# Side-chain edits in a minibinder against a fructosamine kinase family protein

The target is a fructosamine kinase family protein.

Target sequence: MDRQLRLAIETLLASLDDYELNDATVVDSRSVGGGSINRAERAELSDGRSVFVKSNPAPLPRMFACEIAGLAALHAASDGSGLRIPRPLGYGHEPLPFIVIEHVESGRPSGDFSARLGRGLAALHRGSAELHRPAAERGQRYGFEADNYIGSTPQENGWSADWVAFFRERRLGFQLRLARQNGFGAELSRLGDSLLARLDELIGAQDDIAEPACLLHGDLWGGNYLCDDAGQPVLIDPAVYYGRREAELAMTTLFGGFDRRFYAAYDEAWPCSPGSDERLEIYKLYHLLNHLNLFGGGYLGSCLTILRRFA

Starting binder sequence: MKFTDEELKKFFSRFAEDNEEAQEELKKFVQSDEPTEETAEEIYEKYEDFFQKNPQAAELLEHIVVMARHQ

All structures and outcomes here are model-based predictions, and none has been tested experimentally.

## Binder helix 4 and the surface around target Ser152 and Phe295

In step 1, the binder's Glu59Asn variant is predicted to bind much less strongly than the starting design. Glu59, in helix 4, lies against target Ile37, Gly151, Ser152, Leu294 and Phe295, and hydrogen-bonds to the backbone and side chain of Ser152. The variant has no reliable bound position. Asparagine may be too short to make those bonds and too polar to compensate through packing. The edit is dropped.

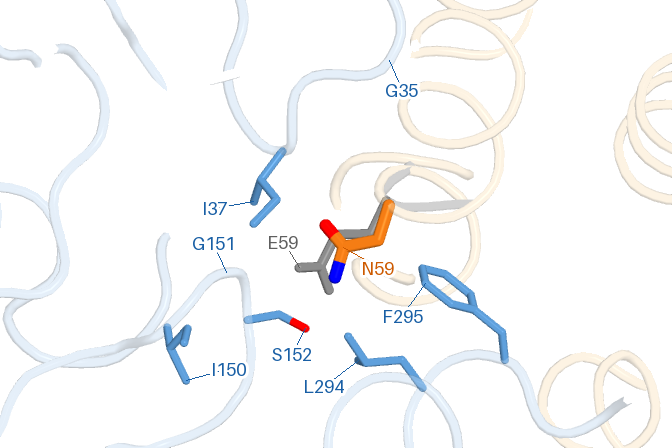
Glu59Asn is laid onto the earlier pose near target Ile37, Ser152 and Phe295, with the old side chain gray, the new one orange and target residues blue. Each close-up shows one of several predicted models, with close polar atoms joined by dashes; some don't hold up in repeat predictions, and the text doesn't count them.

Step 2, Arg14His + Gln56Arg + Ala58Gly + Met67Ser, is predicted to destabilize the complex. Beforehand, binder Arg14 hydrogen-bonds to the backbone of target Leu294, binder Met67 rests on target Phe255, and binder Gln56 and Ala58 only graze the surface. The new contacts are uncertain. Serine offers less nonpolar surface and glycine can loosen a helix, but no single edit can be blamed. The starting design stays.

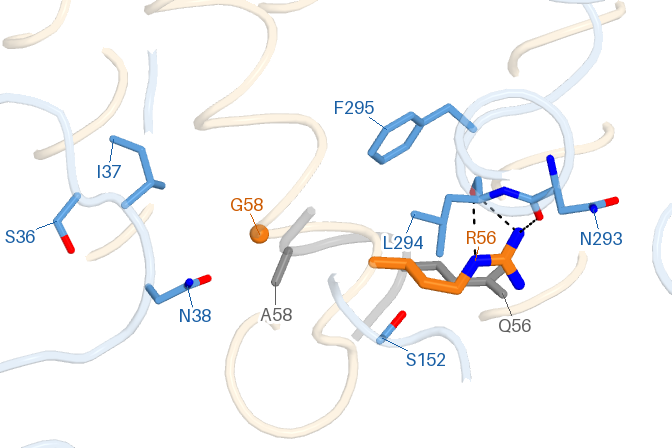
Gln56Arg and Ala58Gly are shown with target Ile37, Ser152, Leu294 and Phe295.

In step 3, the predicted effect of Met1Ser + Tyr44Ser + Gln52Ser + Glu59Asn is that binding gets much weaker. The serines replace binder side chains that touch the target: Met1 at Gly298 and Tyr299, Tyr44 at Gly35 and the Ser36 backbone, and Gln52 at Pro57. No dependable pose emerges, and the set is discarded. Because Glu59Asn alone causes a large predicted loss, the result says little about the serines.

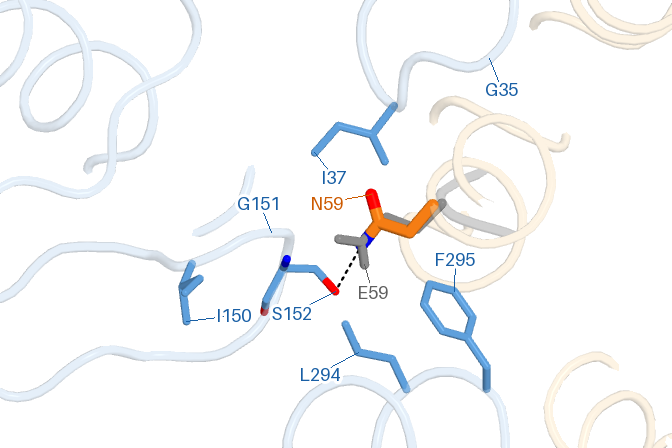
Glu59Asn is shown among target Ile37, Gly151, Ser152 and Phe295.

In step 4, the Phe3Gln + Glu41Lys + Gln56Phe + Met67Gly variant is expected to lose much of its affinity. Binder Phe3, Glu41 and Met67 originally meet target Phe295, Gly33 and Phe255, respectively. Taking nonpolar partners away from the target's aromatic rings is a plausible cause, although the variant cannot be placed with confidence and the edits are not separated. None is kept.

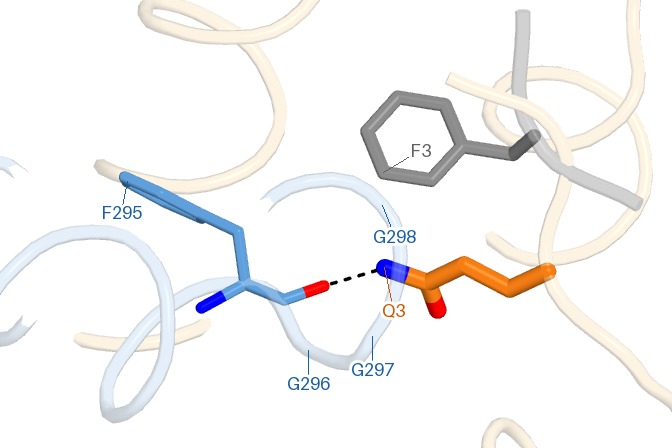
Phe3Gln is shown beside target Phe295, Gly296, Gly297 and Gly298.

## Binder helix 1 and the adjoining loop

In step 5, the Ala16Arg variant is predicted to bind more strongly than the starting design. Neither side chain at this loop position makes a lasting target contact, so the contacts offer no direct explanation. Elsewhere, binder Glu7 gains a hydrogen bond to the backbone of target Gly298, and binder Gln52 trades its contact with target Pro57 for a hydrogen bond to the Ser55 backbone. This variant becomes the best design so far.

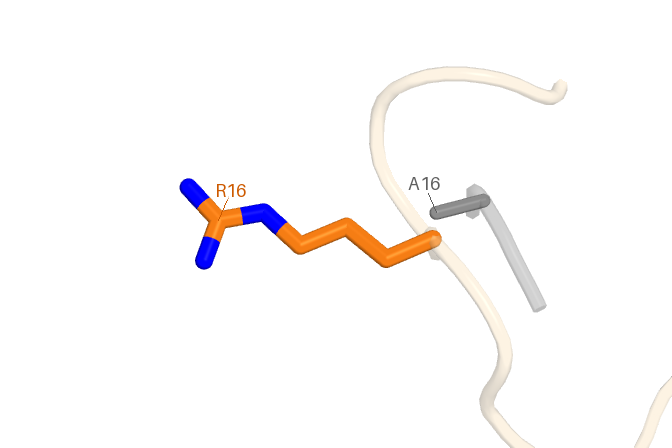
Ala16Arg is shown with no target residue close enough to be drawn.

Step 6, Arg14Pro, destabilizes the modelled complex. In the best design so far, binder Arg14 only brushes target Asn293 and Leu294, and proline makes no persistent contact. Proline cannot donate a hydrogen bond to the target or within its own helix, so it may both forfeit a weak contact and disturb helix 1. Arg14 stays.

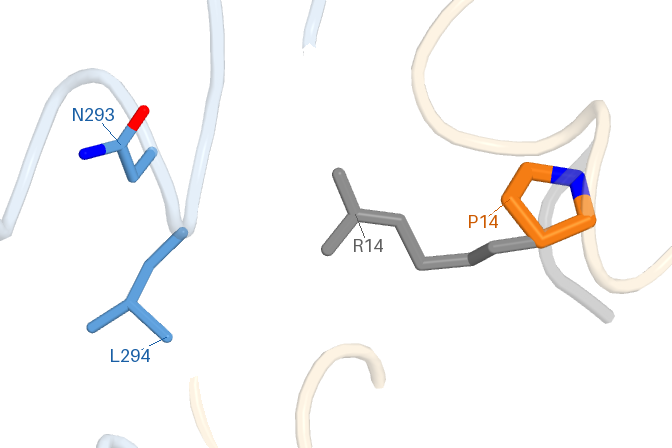
Arg14Pro is shown near target Asn293 and Leu294.

## The contact faces of binder helices 3 and 4

In step 7, the expected effect of Glu59Trp + Val66Trp is that binding gets much weaker. The edits replace the binder glutamate bonded to target Ser152 and the valine resting on target Trp221, and the bound arrangement becomes uncertain. A bulky indole ring may not fit at one or both sites. Both edits are dropped.

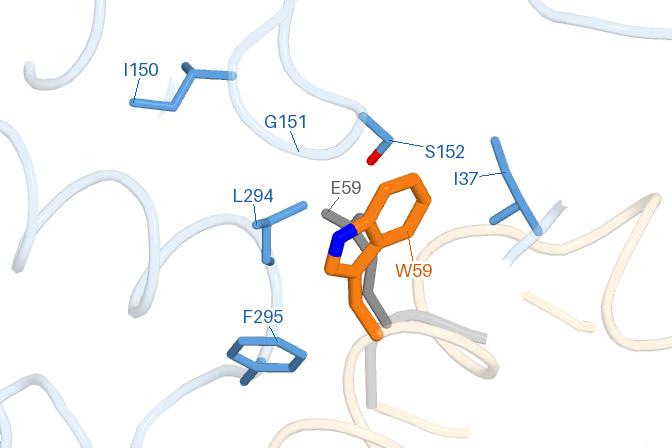
Glu59Trp is shown with target Ile37, Ser152, Leu294 and Phe295.

In step 8, the Phe3Ile + Tyr44Asp + Gln56Arg + Glu59Asp variant is predicted to lose a great deal of affinity. Before the edits, binder Phe3 touches target Phe295, and binder Tyr44 lies along target Gly35 and Ser36. The variant has no trustworthy pose to compare. Aspartate at binder position 59 keeps the charge but may fall short of target Ser152, though the other edits could also account for the loss. The set is rejected.

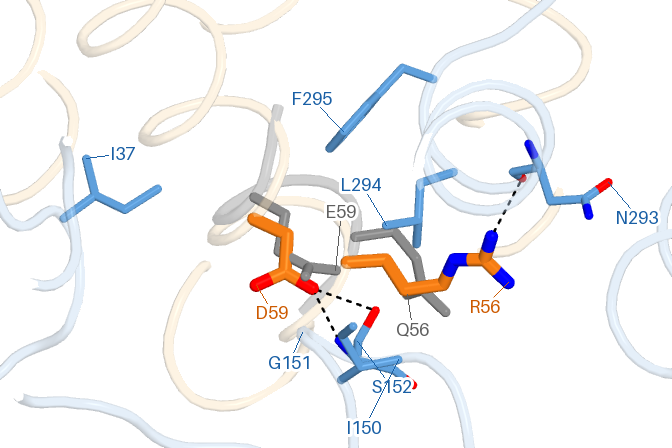
Glu59Asp and Gln56Arg are shown near target Ile37, Ser152, Leu294 and Phe295.

In step 9, the Gln52Leu + Gln56Val variant is expected to bind much more strongly than the best design so far. Binder residue 52 gives up its hydrogen bond to target Ser55. The leucine instead settles against target Asn38, Arg39 and Asn56, and its backbone hydrogen-bonds to Asn56. Binder Val56 sits against target Leu294 and Phe295, which glutamine only skimmed. Better burial of nonpolar surface may explain the gain, although each edit's share is unknown. Both are carried forward.

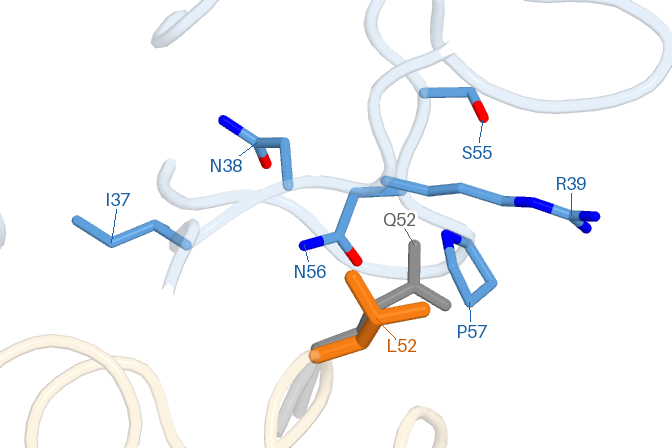
Gln52Leu is shown with target Asn38, Arg39, Ser55, Asn56 and Pro57.

Step 10, Arg14Lys + Glu41Gln + Tyr44Trp + Glu59Leu, leaves the predicted stability of the complex about unchanged. Binder Lys14 and Trp44 preserve the hydrogen bonds to the backbones of target Leu294 and Ser36, while binder Gln41 adds bonds to target Gly33 and Gly34. Binder Lys10 loses its bond to target Asn182.

Binder Leu59 cannot make glutamate's hydrogen bonds to target Ser152, but fills the same site between target Ile37, Leu294 and Phe295. Leucine is close to asparagine in size, so its nonpolar character may be what makes it tolerable. The accompanying edits could also be masking a loss. The set is not adopted.

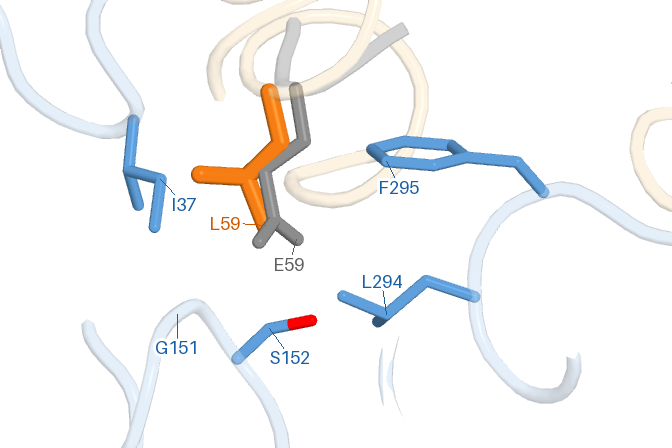
Glu59Leu is shown among target Ile37, Gly151, Ser152, Leu294 and Phe295.

In step 11, the computed effect of Lys10Leu + Leu52Phe is that binding gets weaker. Binder Leu10 lacks the lysine's hydrogen bond to the backbone of target Asn182. Binder Phe52 keeps leucine's packing partners and also reaches target Pro57, but its backbone no longer bonds to target Asn56. Contacts also shift at binder Tyr44 and His63. Either edit could be responsible, and neither is kept.

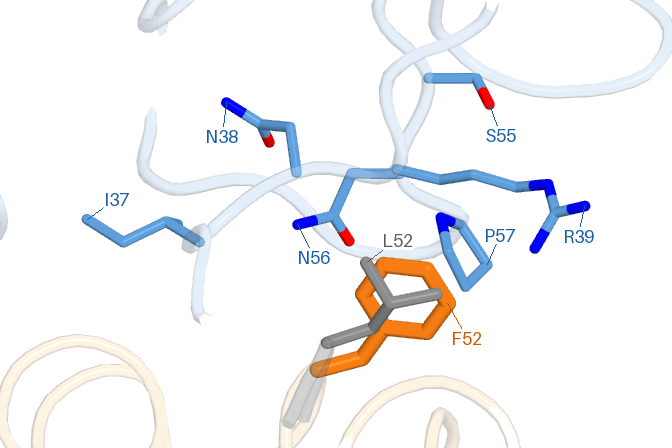
Leu52Phe is shown beside target Asn38, Arg39, Asn56 and Pro57.

In step 12, the Tyr44Phe + Glu62Arg + Met67Leu + His70Leu variant is expected to gain affinity. Binder Glu62 simply leans on target Trp221, whereas Arg62 forms a salt bridge with target Asp237 and hydrogen-bonds to Asn224 and the Gly223 backbone. Binder Leu67 keeps the contact with target Phe255, and binder residue 70 moves from target Phe255 and Gly256 to Gly222.

Binder Phe44, lacking the hydroxyl, loses the bond to target Ser36 and most of its packing, and binder Leu52 loses its backbone bond to target Asn56. Placing a positive charge near target Asp237 is a plausible source of the net gain, but that edit is not isolated. All four are carried forward.

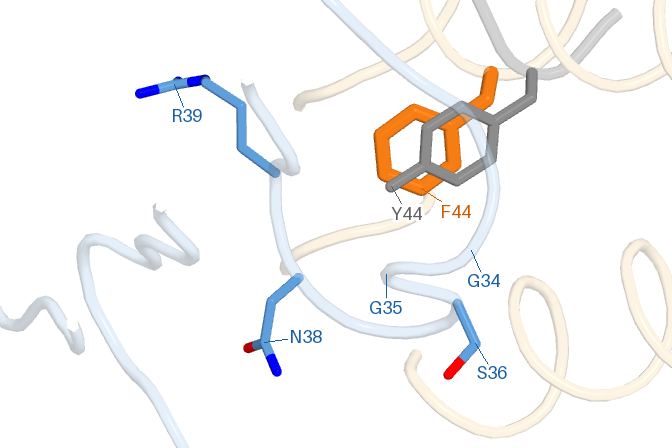
Tyr44Phe is shown with target Gly34, Gly35, Ser36, Asn38 and Arg39.

## The binder's N-terminal region and helix 3

In step 13, the Met1Val + Arg14Leu variant is predicted to bind less strongly than the best design so far. Binder Val1 keeps the contact with target Tyr299 and adds Gly298, but binder Leu14 loses the hydrogen bond to the target Leu294 backbone and finds no replacement. Together with the proline and lysine variants, this suggests that position 14 suits a long hydrogen-bond donor, although Met1Val may contribute. Both edits are dropped.

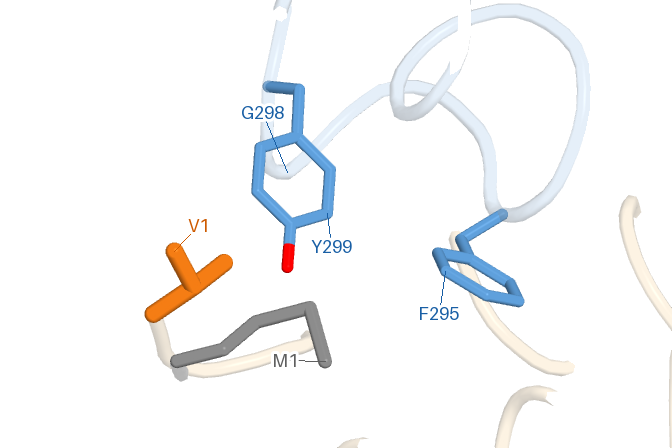
Met1Val is shown near target Phe295, Gly298 and Tyr299.

Step 14, Phe11Asn + Glu37Val + Glu41Gln + Leu52Gln, greatly destabilizes the modelled complex. Binder Asn11 still touches target Phe295, but offers a small amide in place of an aromatic ring. Binder Val37 reaches target Gly34, while binder Gln41 loses the hydrogen bond to target Gly33. Binder Gln52 exchanges packing against target Asn38 and Asn56 for hydrogen bonds to Ser55 and Asn56. The loss of nonpolar surface at positions 11 and 52 may outweigh the new bonds. The set is discarded.

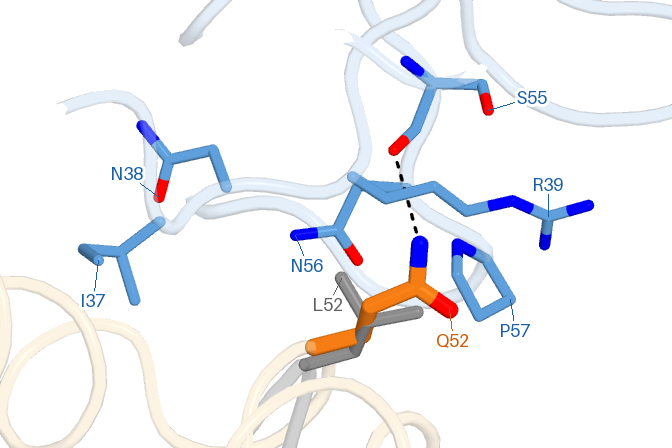
Leu52Gln is shown with target Asn38, Ser55, Asn56 and Pro57.

In step 15, the predicted effect of Tyr47His is that binding gets neither appreciably stronger nor weaker. This helix 3 position has no sustained contact with the target as either residue, which is consistent with the result. Binder Tyr47 is retained.

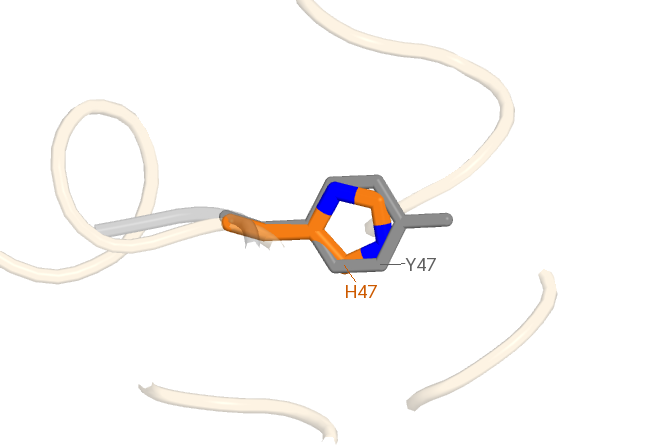
Tyr47His is shown with no target residue near enough to appear.

## The sites around target Asn56 and Asp237

In step 16, the Leu52Gln + Arg62Lys variant is expected to lose much of its affinity. Binder Gln52 again bonds to the backbone of target Ser55 and touches Pro57, while giving up the packing against Asn38 and Asn56. Binder Lys62 keeps the salt bridge with target Asp237 but loses the bonds to Gly223 and Asn224, presumably because its amine cannot span the partners that arginine's guanidinium group reaches. The two effects cannot be separated, and neither edit is kept.

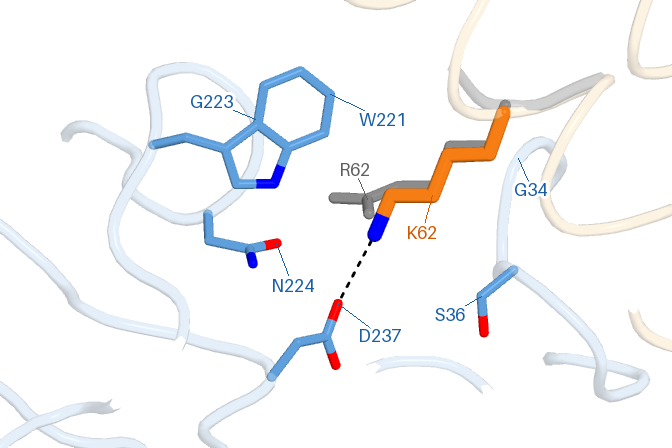
Arg62Lys is shown with target Trp221, Gly223, Asn224 and Asp237.

## The whole interface

The best design overall comes from step 12 and carries Ala16Arg + Tyr44Phe + Gln52Leu + Gln56Val + Glu62Arg + Met67Leu + His70Leu. It is predicted to bind much more strongly than the starting design, and its interface is modelled with confidence.

Final binder sequence: MKFTDEELKKFFSRFREDNEEAQEELKKFVQSDEPTEETAEEIFEKYEDFFLKNPVAAELLRHIVVLARLQ

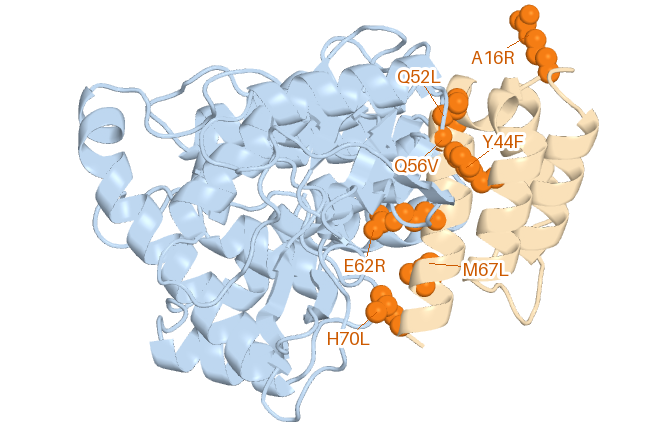
The final complex is shown with the target pale blue, the binder pale orange and the side chains that differ from the start as orange spheres.

The predictions favor a binder that covers the target's nonpolar residues, mainly with helix 4. Binder Phe3, Phe11, Val56 and Leu60 gather around target Phe295, while binder His63, Val66 and Leu67 cover target Trp221 and Phe255. The aliphatic pair of Leu52 and Val56 gives the largest predicted gain.

Among polar binder residues, the predictions favor glutamate at 59 to bond with target Ser152, with leucine a possible alternative. They also favor arginine at 62 facing target Asp237 and Asn224, and arginine or lysine at 14 to reach the target Leu294 backbone. Arginine at 16 helps for reasons the contacts leave unclear.

The predictions argue against asparagine at binder position 59 and proline at 14, each modelled alone. With less certainty, because the evidence comes from combined edits, they also disfavor aspartate or tryptophan at 59, glutamine or phenylalanine at 52, lysine at 62, and polar or very small residues at 3, 11 and 67.